The target is a DUF4136 domain-containing protein from Cytophagales.

Target sequence: MKRSDWFAMGLILSMIVGCENGSKFEHLVEKELSSGQRNDSLFLNFYFGITREEFFSRGWEQNKQGLIAQGPRNQNIKYIMPNNEKGNSPIQMLFYPVFDDQNKIKTMNLTFNYSGWSPWGRKYFSDSLAIALQDTLERWYGGNEFVLMPVEEKEVWVKLDGNRLISLTIEDEQYVRGFIKDLTHPENKIQ

Starting binder sequence: MRKVTPEDLQAKLDEVEATTDPKEKEKKKAELKALMDEALKEGDNSEAMNRIIRRVFMVLFGLGQ

The predicted pose of the binder on its target:
Amino acid sequence: MKRSDWFAMGLILSMIVGCENGSKFEHLVEKELSSGQRNDSLFLNFYFGITREEFFSRGWEQNKQGLIAQGPRNQNIKYIMPNNEKGNSPIQMLFYPVFDDQNKIKTMNLTFNYSGWSPWGRKYFSDSLAIALQDTLERWYGGNEFVLMPVEEKEVWVKLDGNRLISLTIEDEQYVRGFIKDLTHPENKIQ
Amino acid sequence: MRKVTPEDLQAKLDEVEATTDPKEKEKKKAELKALMDEALKEGDNSEAMNRIIRRVFMVLFGLGQ
């Protein structure tokens, strides 16, 4: 009688569940891409396919207007998201695009935190932030709701609207990391 | 005409950061922005160019505040 067979059976079940979850995400992407719907909008008058030159031109003007500022370590642009709820901390969004081989935006990388976060105040932890961000981004863009996709050991919230994938992942107790990606772009293709 | 290089941008950035006189610093910032605008039009998408453009842009943001 071999007790090692129990161990091997457990591994097979884990792989089957993992494949089913990945297949579920791939199915959702296939469905949305087959719709032919095209969404190029990001935020702050940025969108997929604008050139690097145009991105910096628009960013410069928005900085002069006080809308965006230098982020920490001179790596990302900082935007303080509008706050619709009295008494709540503002949400800080850090962003910078990824340019394709023709110097056009294909992806926007994002990091979020409550400005009022502290290790002593659980109200502004990233789990609460992730919920607030889903609500806010659903209002910004309309369309489909966020759907939870457990990928490996992380919870990934995804919002798919035709070509536009928005993703949110809790990084730690303070930060939510995300991106907005054009899935039709050759450099962004799933598989 | 000689193309703008990542080294050209770095040198101008170093000039701006080394300048303490406010009037001269504003003049050098304007020169740096003009040089960056020229580099952006040329379309060099090398890793070195993208890295220095990002740094220059963020420095100009901080100095323009």

Every structure here is computed, and every verdict on binding is a prediction drawn from a modeled interface rather than a measurement.

## Positions 57 and 58

We begin with two mutations in the binder's third helix: F to D at position 57 and M to Q at position 58. F57 rests against the target's F56, G59 and I77. M58 lies along the target's N74, N76 and I77, and its backbone hydrogen-bonds to Q70.

This mutant is far less likely to bind, by the model, so we keep the starting design. D57 forms a salt bridge with the target's R52 and a hydrogen bond with Y96, while Q58 bonds to the backbone of N74. But the binder shifts, and its second helix loses contacts with the target's E53, F56 and W60. A plausible cause is the charge placed on a hydrophobic patch, though the two mutations are not separated here.

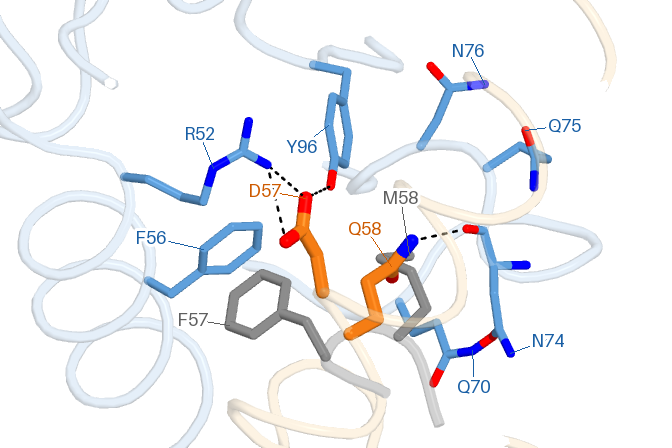
F to D at 57 and M to Q at 58 near the target's R52, F56, N74 and Y96, with old side chains gray, new ones orange and target residues blue. Each close-up shows one of several predicted models, with close polar atoms joined by dashes; some don't hold up in repeat predictions, and the text doesn't count them.

## Positions 52 and 57

Now F to D at position 57 is paired with I to V at position 52. The binder's I52 has no steady contact with the target, whereas F57 sits on the patch around the target's F56.

The pair scores far below the starting design. V52 makes no steady contact either, D57 again reaches the target's R52 and Y96, and the binder shifts with the same losses along its second helix. Since both mutants share D57, it is the likely culprit: a salt bridge seems a poor trade for a buried aromatic ring.

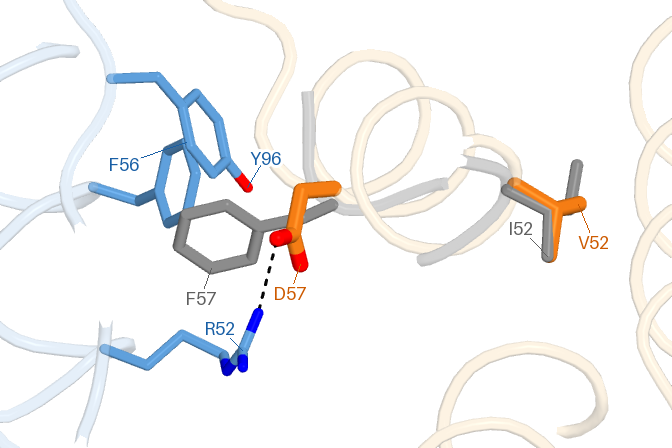
F to D at 57 and I to V at 52, with the old binder laid onto the new pose beside the target's R52, F56 and Y96.

## Position 40

In the second helix, we change L to Y at position 40. The leucine nestles against the target's R52, E53 and F56.

The mutation is predicted to destabilize the complex severely, and we leave it behind. Y40 still touches R52 and E53 but misses F56. The binder's adjoining loop also loses its backbone hydrogen bonds, from G43 to the target's N103 and from D44 to R52. The larger, rigid ring probably cannot fit where leucine does without disturbing that loop.

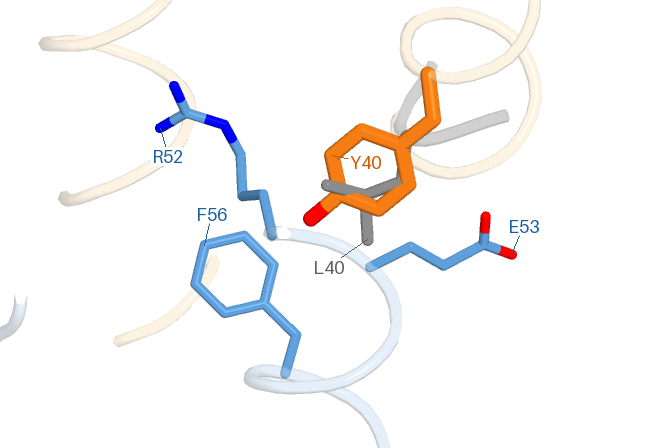
L to Y at 40 with the target's R52, E53 and F56.

## Positions 58 and 62

This mutant combines M to Q at position 58 with G to S at position 62. M58 lies on the target's N74, N76 and I77, and G62 only grazes its Q70.

The result scores above the starting design and becomes the running best. Q58 keeps the backbone bond to Q70 and adds hydrogen bonds to the target's backbone at G71 and N74. S62 hydrogen-bonds to the target's N63. Glutamine has roughly methionine's reach but ends in an amide, which should suit a loop with exposed backbone groups. Either mutation could be contributing.

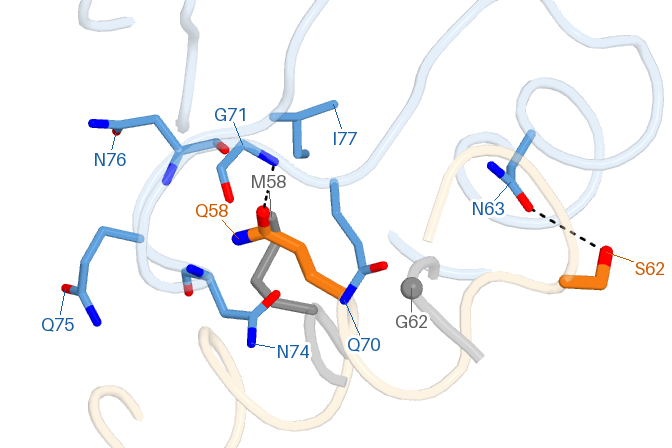
M to Q at 58 and G to S at 62 beside the target's N63, Q70, G71 and N74.

## Positions 45 and 57

Next come N to Q at position 45 and F to V at position 57. N45, in the binder's loop, hydrogen-bonds to the backbone of the target's D101. F57 now contacts the target's F55, F56, G59, W60 and I77.

By the model, this mutant is much less likely to bind than the running best. Q45 finds other partners in the target's D100 backbone and N103, while V57 reaches only F56. Valine is hydrophobic but probably too small to fill the site, although the loop mutation may share the blame.

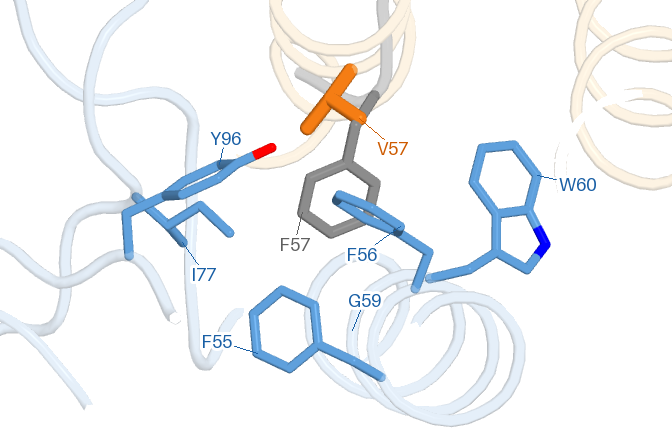
F to V at 57 among the target's F55, F56, G59, W60 and I77.

## Position 61

Near the end of the third helix, we try F to I at position 61. The ring spreads across the target's W60, N63, I68, A69, Q70 and I77.

This mutation is predicted to stabilize the complex, and I61 joins Q58 and S62 in the running best. The isoleucine covers less ground, touching N63, A69 and Q70, with a backbone hydrogen bond to N63. Nearby, the binder's Q58 gains a bond to the backbone of the target's N76. Perhaps a more compact hydrophobic side chain lets this end of the helix settle against the target's loop.

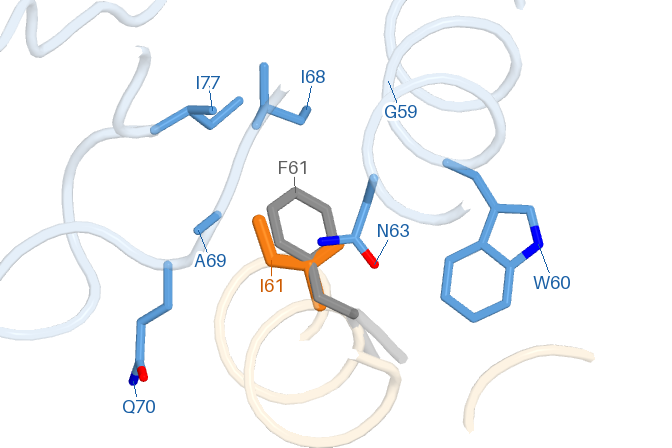
F to I at 61 with the target's W60, N63, A69, Q70 and I77.

## Positions 40 and 57

Here we make L to Y at position 40 and F to Y at position 57. Both original residues lean on the target's F56, with L40 also touching R52 and E53, and F57 touching G59, W60 and I77.

The mutant scores far below the running best. The model cannot place the binder reliably, so there are no new contacts to interpret. Y40 was already costly alone, which leaves the effect of the added hydroxyl at 57 unknown.

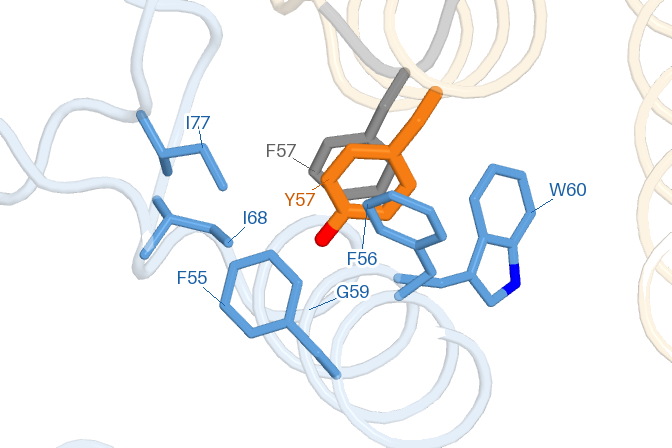
F to Y at 57 with the target's F56, G59, W60 and I77.

## Positions 53 and 54

Two neighbors change together: I to A at position 53 and R to K at position 54. I53 touches the target's F56. R54 lies against the target's Y96 and hydrogen-bonds to N76 and the backbone of Q75.

Together they are predicted to destabilize the complex considerably, and both are dropped. A53 still touches F56, and K54 keeps Q75 and Y96, but the bond to N76 is gone. Lysine preserves the charge without arginine's broad hydrogen-bonding head, and alanine offers less hydrophobic surface. Either loss could explain the result.

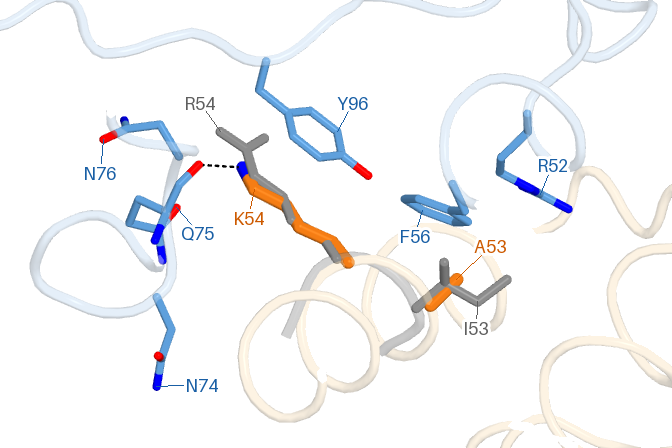
R to K at 54 and I to A at 53 near the target's F56, Q75, N76 and Y96.

## Positions 50 and 61

We now take N to S at position 50 and I to S at position 61. N50 hydrogen-bonds to the target's R52, and I61 sits against its N63, A69 and Q70.

Binding is far less likely, by the model, than for the running best. S50 hardly reaches R52, and S61 retains only the backbone bond to N63. Serine seems too short at one or both sites, and we cannot divide the cost between them.

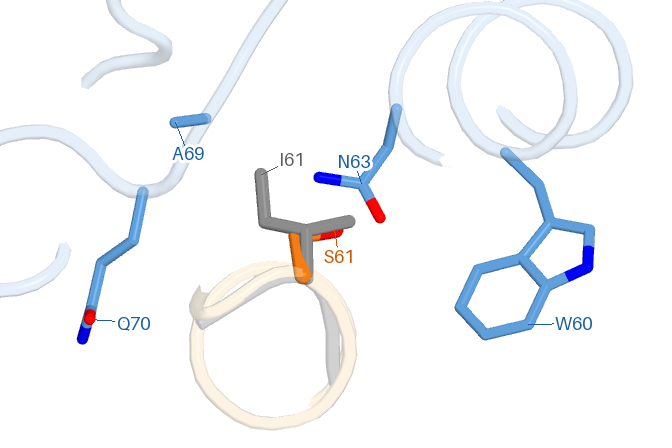
I to S at 61 beside the target's W60, N63, A69 and Q70.

## Positions 53 and 62

The next mutant has I to F at position 53 and S to G at position 62. I53 contacts the target's F56, and S62 now rests on its Q70.

It scores about level with the running best, which stays in place. F53 touches the target's R52 as well as F56, and G62 largely lets go of Q70. Either both mutations matter little, or their effects cancel.

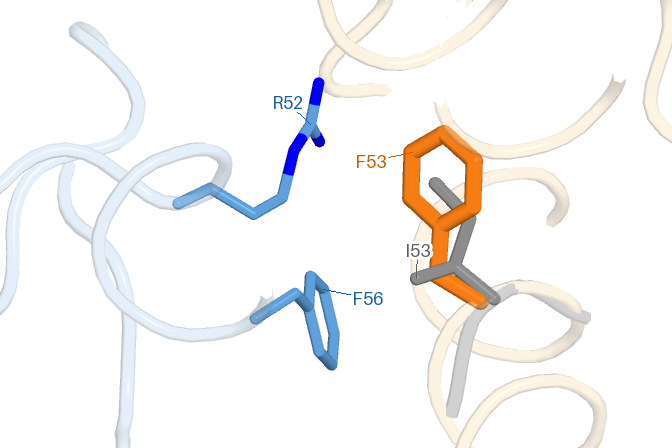
I to F at 53 with the target's R52 and F56.

## Positions 50 and 53

This time I to F at position 53 comes with N to D at position 50. The isoleucine touches the target's F56, and the asparagine hydrogen-bonds to its R52.

The predicted stability of the complex is essentially unchanged, and neither mutation is kept. D50 forms a salt bridge with R52, which F53 also contacts. The charge pair may gain little over a hydrogen bond because a carboxylate is more costly to pull out of water.

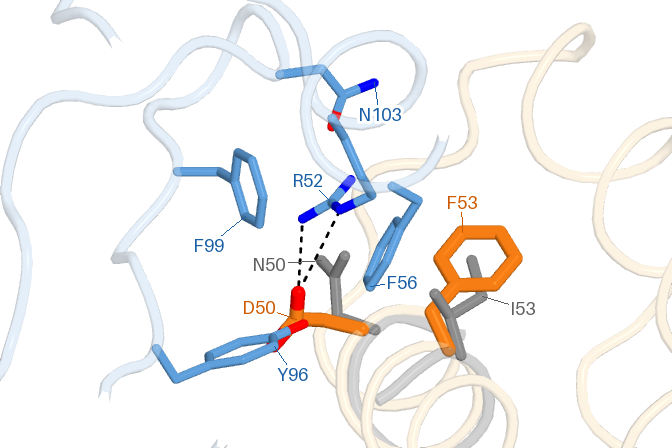
N to D at 50 and I to F at 53 near the target's R52, F56 and Y96.

## Position 53

Now we see I to F at position 53 alone, replacing the isoleucine that lies on the target's F56.

The mutant is about as likely to bind as the running best, by the model, so I53 stays. The ring again touches the target's R52 and F56, apparently finding room without adding benefit. That suggests its earlier partners, G62 and D50, are each close to neutral too.

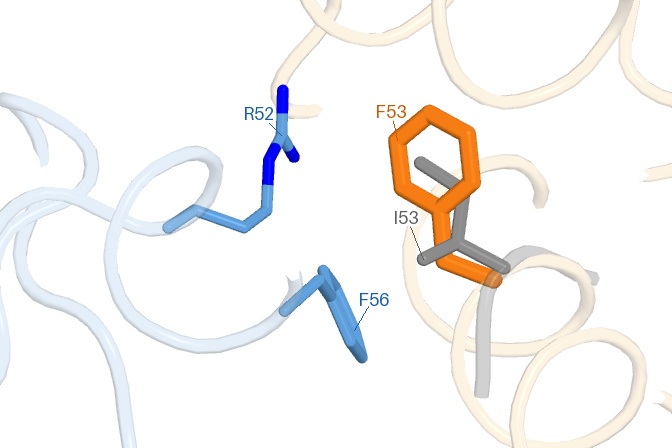
The single mutation I to F at 53 beside the target's R52 and F56.

## Positions 55 and 60

We turn to R to N at position 55 and L to I at position 60. In the running best, R55 just brushes the target's N74, and L60 scarcely meets its W60.

This pair scores roughly the same as the running best and is not carried forward. N55 hydrogen-bonds to N74, and I60 makes firmer contact with W60. These positions may be too peripheral for such contacts to count for much.

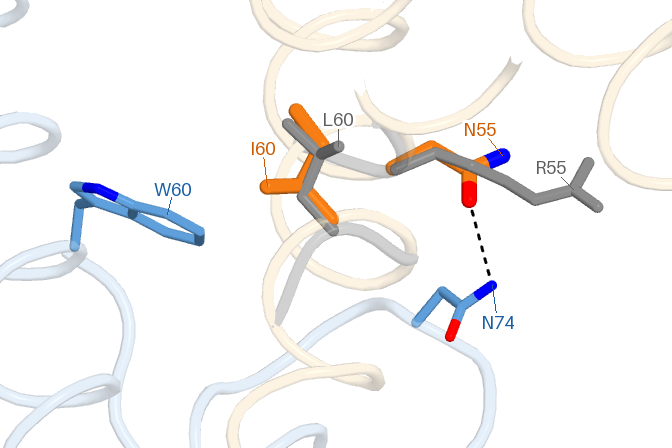
R to N at 55 and L to I at 60 with the target's N74 and W60.

## Position 39

Back in the second helix, the mutation is A to N at position 39. The alanine has only a glancing contact with the target's R52.

The model predicts that this destabilizes the complex, so A39 remains. N39 is just as marginal a partner for R52, and the contacts do not explain the loss. One possibility is that asparagine supports a helix less well than alanine.

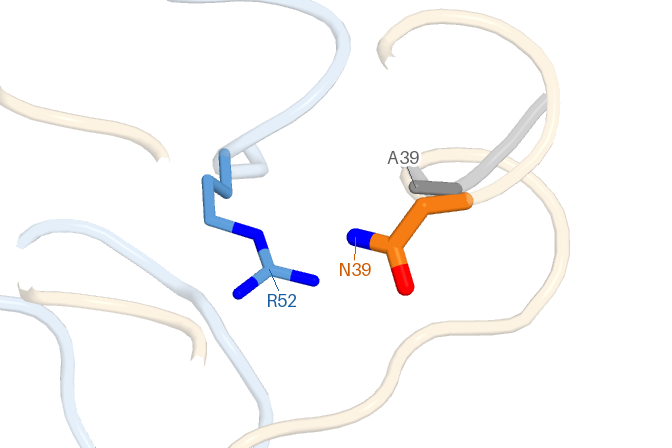
A to N at 39 near the target's R52.

## Positions 44 and 62

Here D to E at position 44 accompanies S to G at position 62. D44, in the binder's loop, hydrogen-bonds through its backbone to the target's R52, while S62 touches the target's Q70.

This mutant is more likely to bind, by the model, and takes over as the running best. E44 keeps the same backbone bond, G62 barely meets Q70, and the binder's L60 settles onto the target's W60. Because G62 looked neutral earlier, E44 is the likelier source of the gain, though it is not tested alone and no new contact of its own explains it.

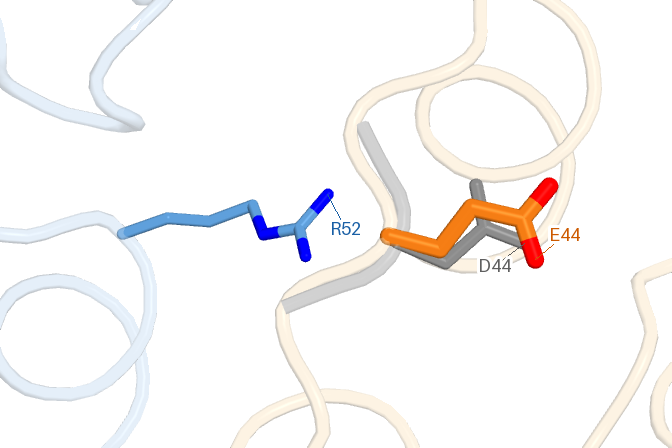
D to E at 44 with the target's R52.

## Position 62

We change G to Q at position 62, where the glycine sits at the fringe of the target's Q70.

The mutant scores below the running best, so glycine stays. Q62 only skims the target's N63 and Q70. Glycine and serine both seem acceptable here, so a longer side chain may lose freedom of movement without finding a real partner.

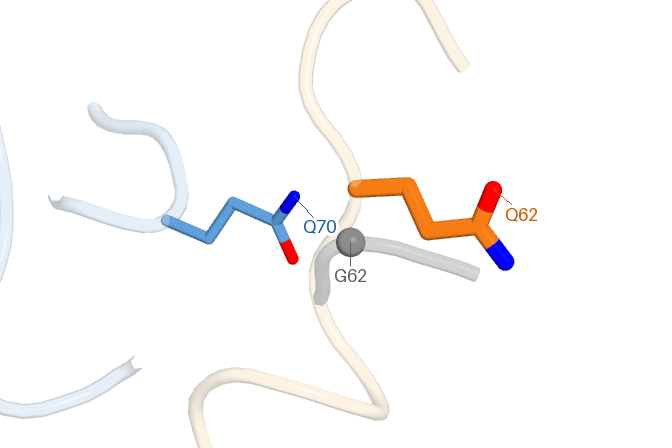
G to Q at 62 beside the target's Q70.

## What this target wants

The best design overall carries D to E at position 44, M to Q at position 58 and F to I at position 61, with position 62 back at its original glycine. It is far more likely to bind than the starting design, by the model, and its interface is predicted with confidence.

Final binder sequence: MRKVTPEDLQAKLDEVEATTDPKEKEKKKAELKALMDEALKEGENSEAMNRIIRRVFQVLIGLGQ

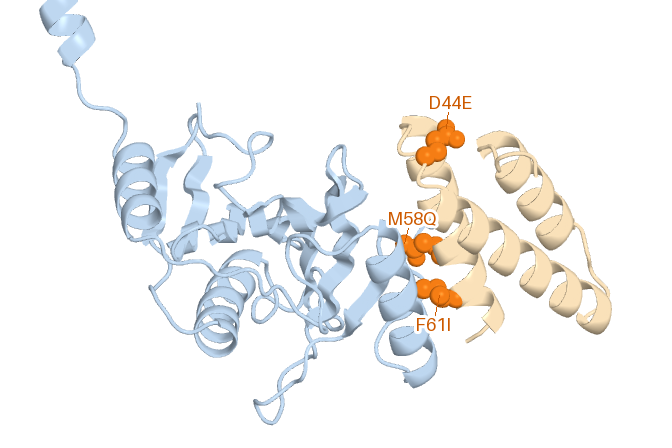
The whole final complex, with the target pale blue, the binder pale orange and the side chains that differ from the start as orange spheres.

The predictions favor a hydrophobic center over the target's F56 and W60. That means phenylalanine at binder position 57, leucine at 40, and isoleucine or phenylalanine at 53. At 61, a mid-sized isoleucine is preferred against the target's N63, A69 and Q70.

Around that center, they favor polar side chains long enough to reach their partners. The binder's Q58 and R54 hydrogen-bond to the target's loop from G71 to N76, and asparagine or aspartate at 50 meets the target's R52. The binder's own loop, with glutamate at 44, holds the target's R52, D101 and N103, largely through hydrogen bonds involving backbone atoms.

The clearest things to avoid, by these predictions, are aspartate at 57, tyrosine at 40, asparagine at 39 and glutamine at 62. Shrinking side chains at 50, 53, 54, 57 or 61 to serine, alanine, lysine or valine also looks risky, though those mutations are seen only in pairs. An added salt bridge or hydrogen bond does not by itself improve predicted binding, and is a poor exchange for packing at the center.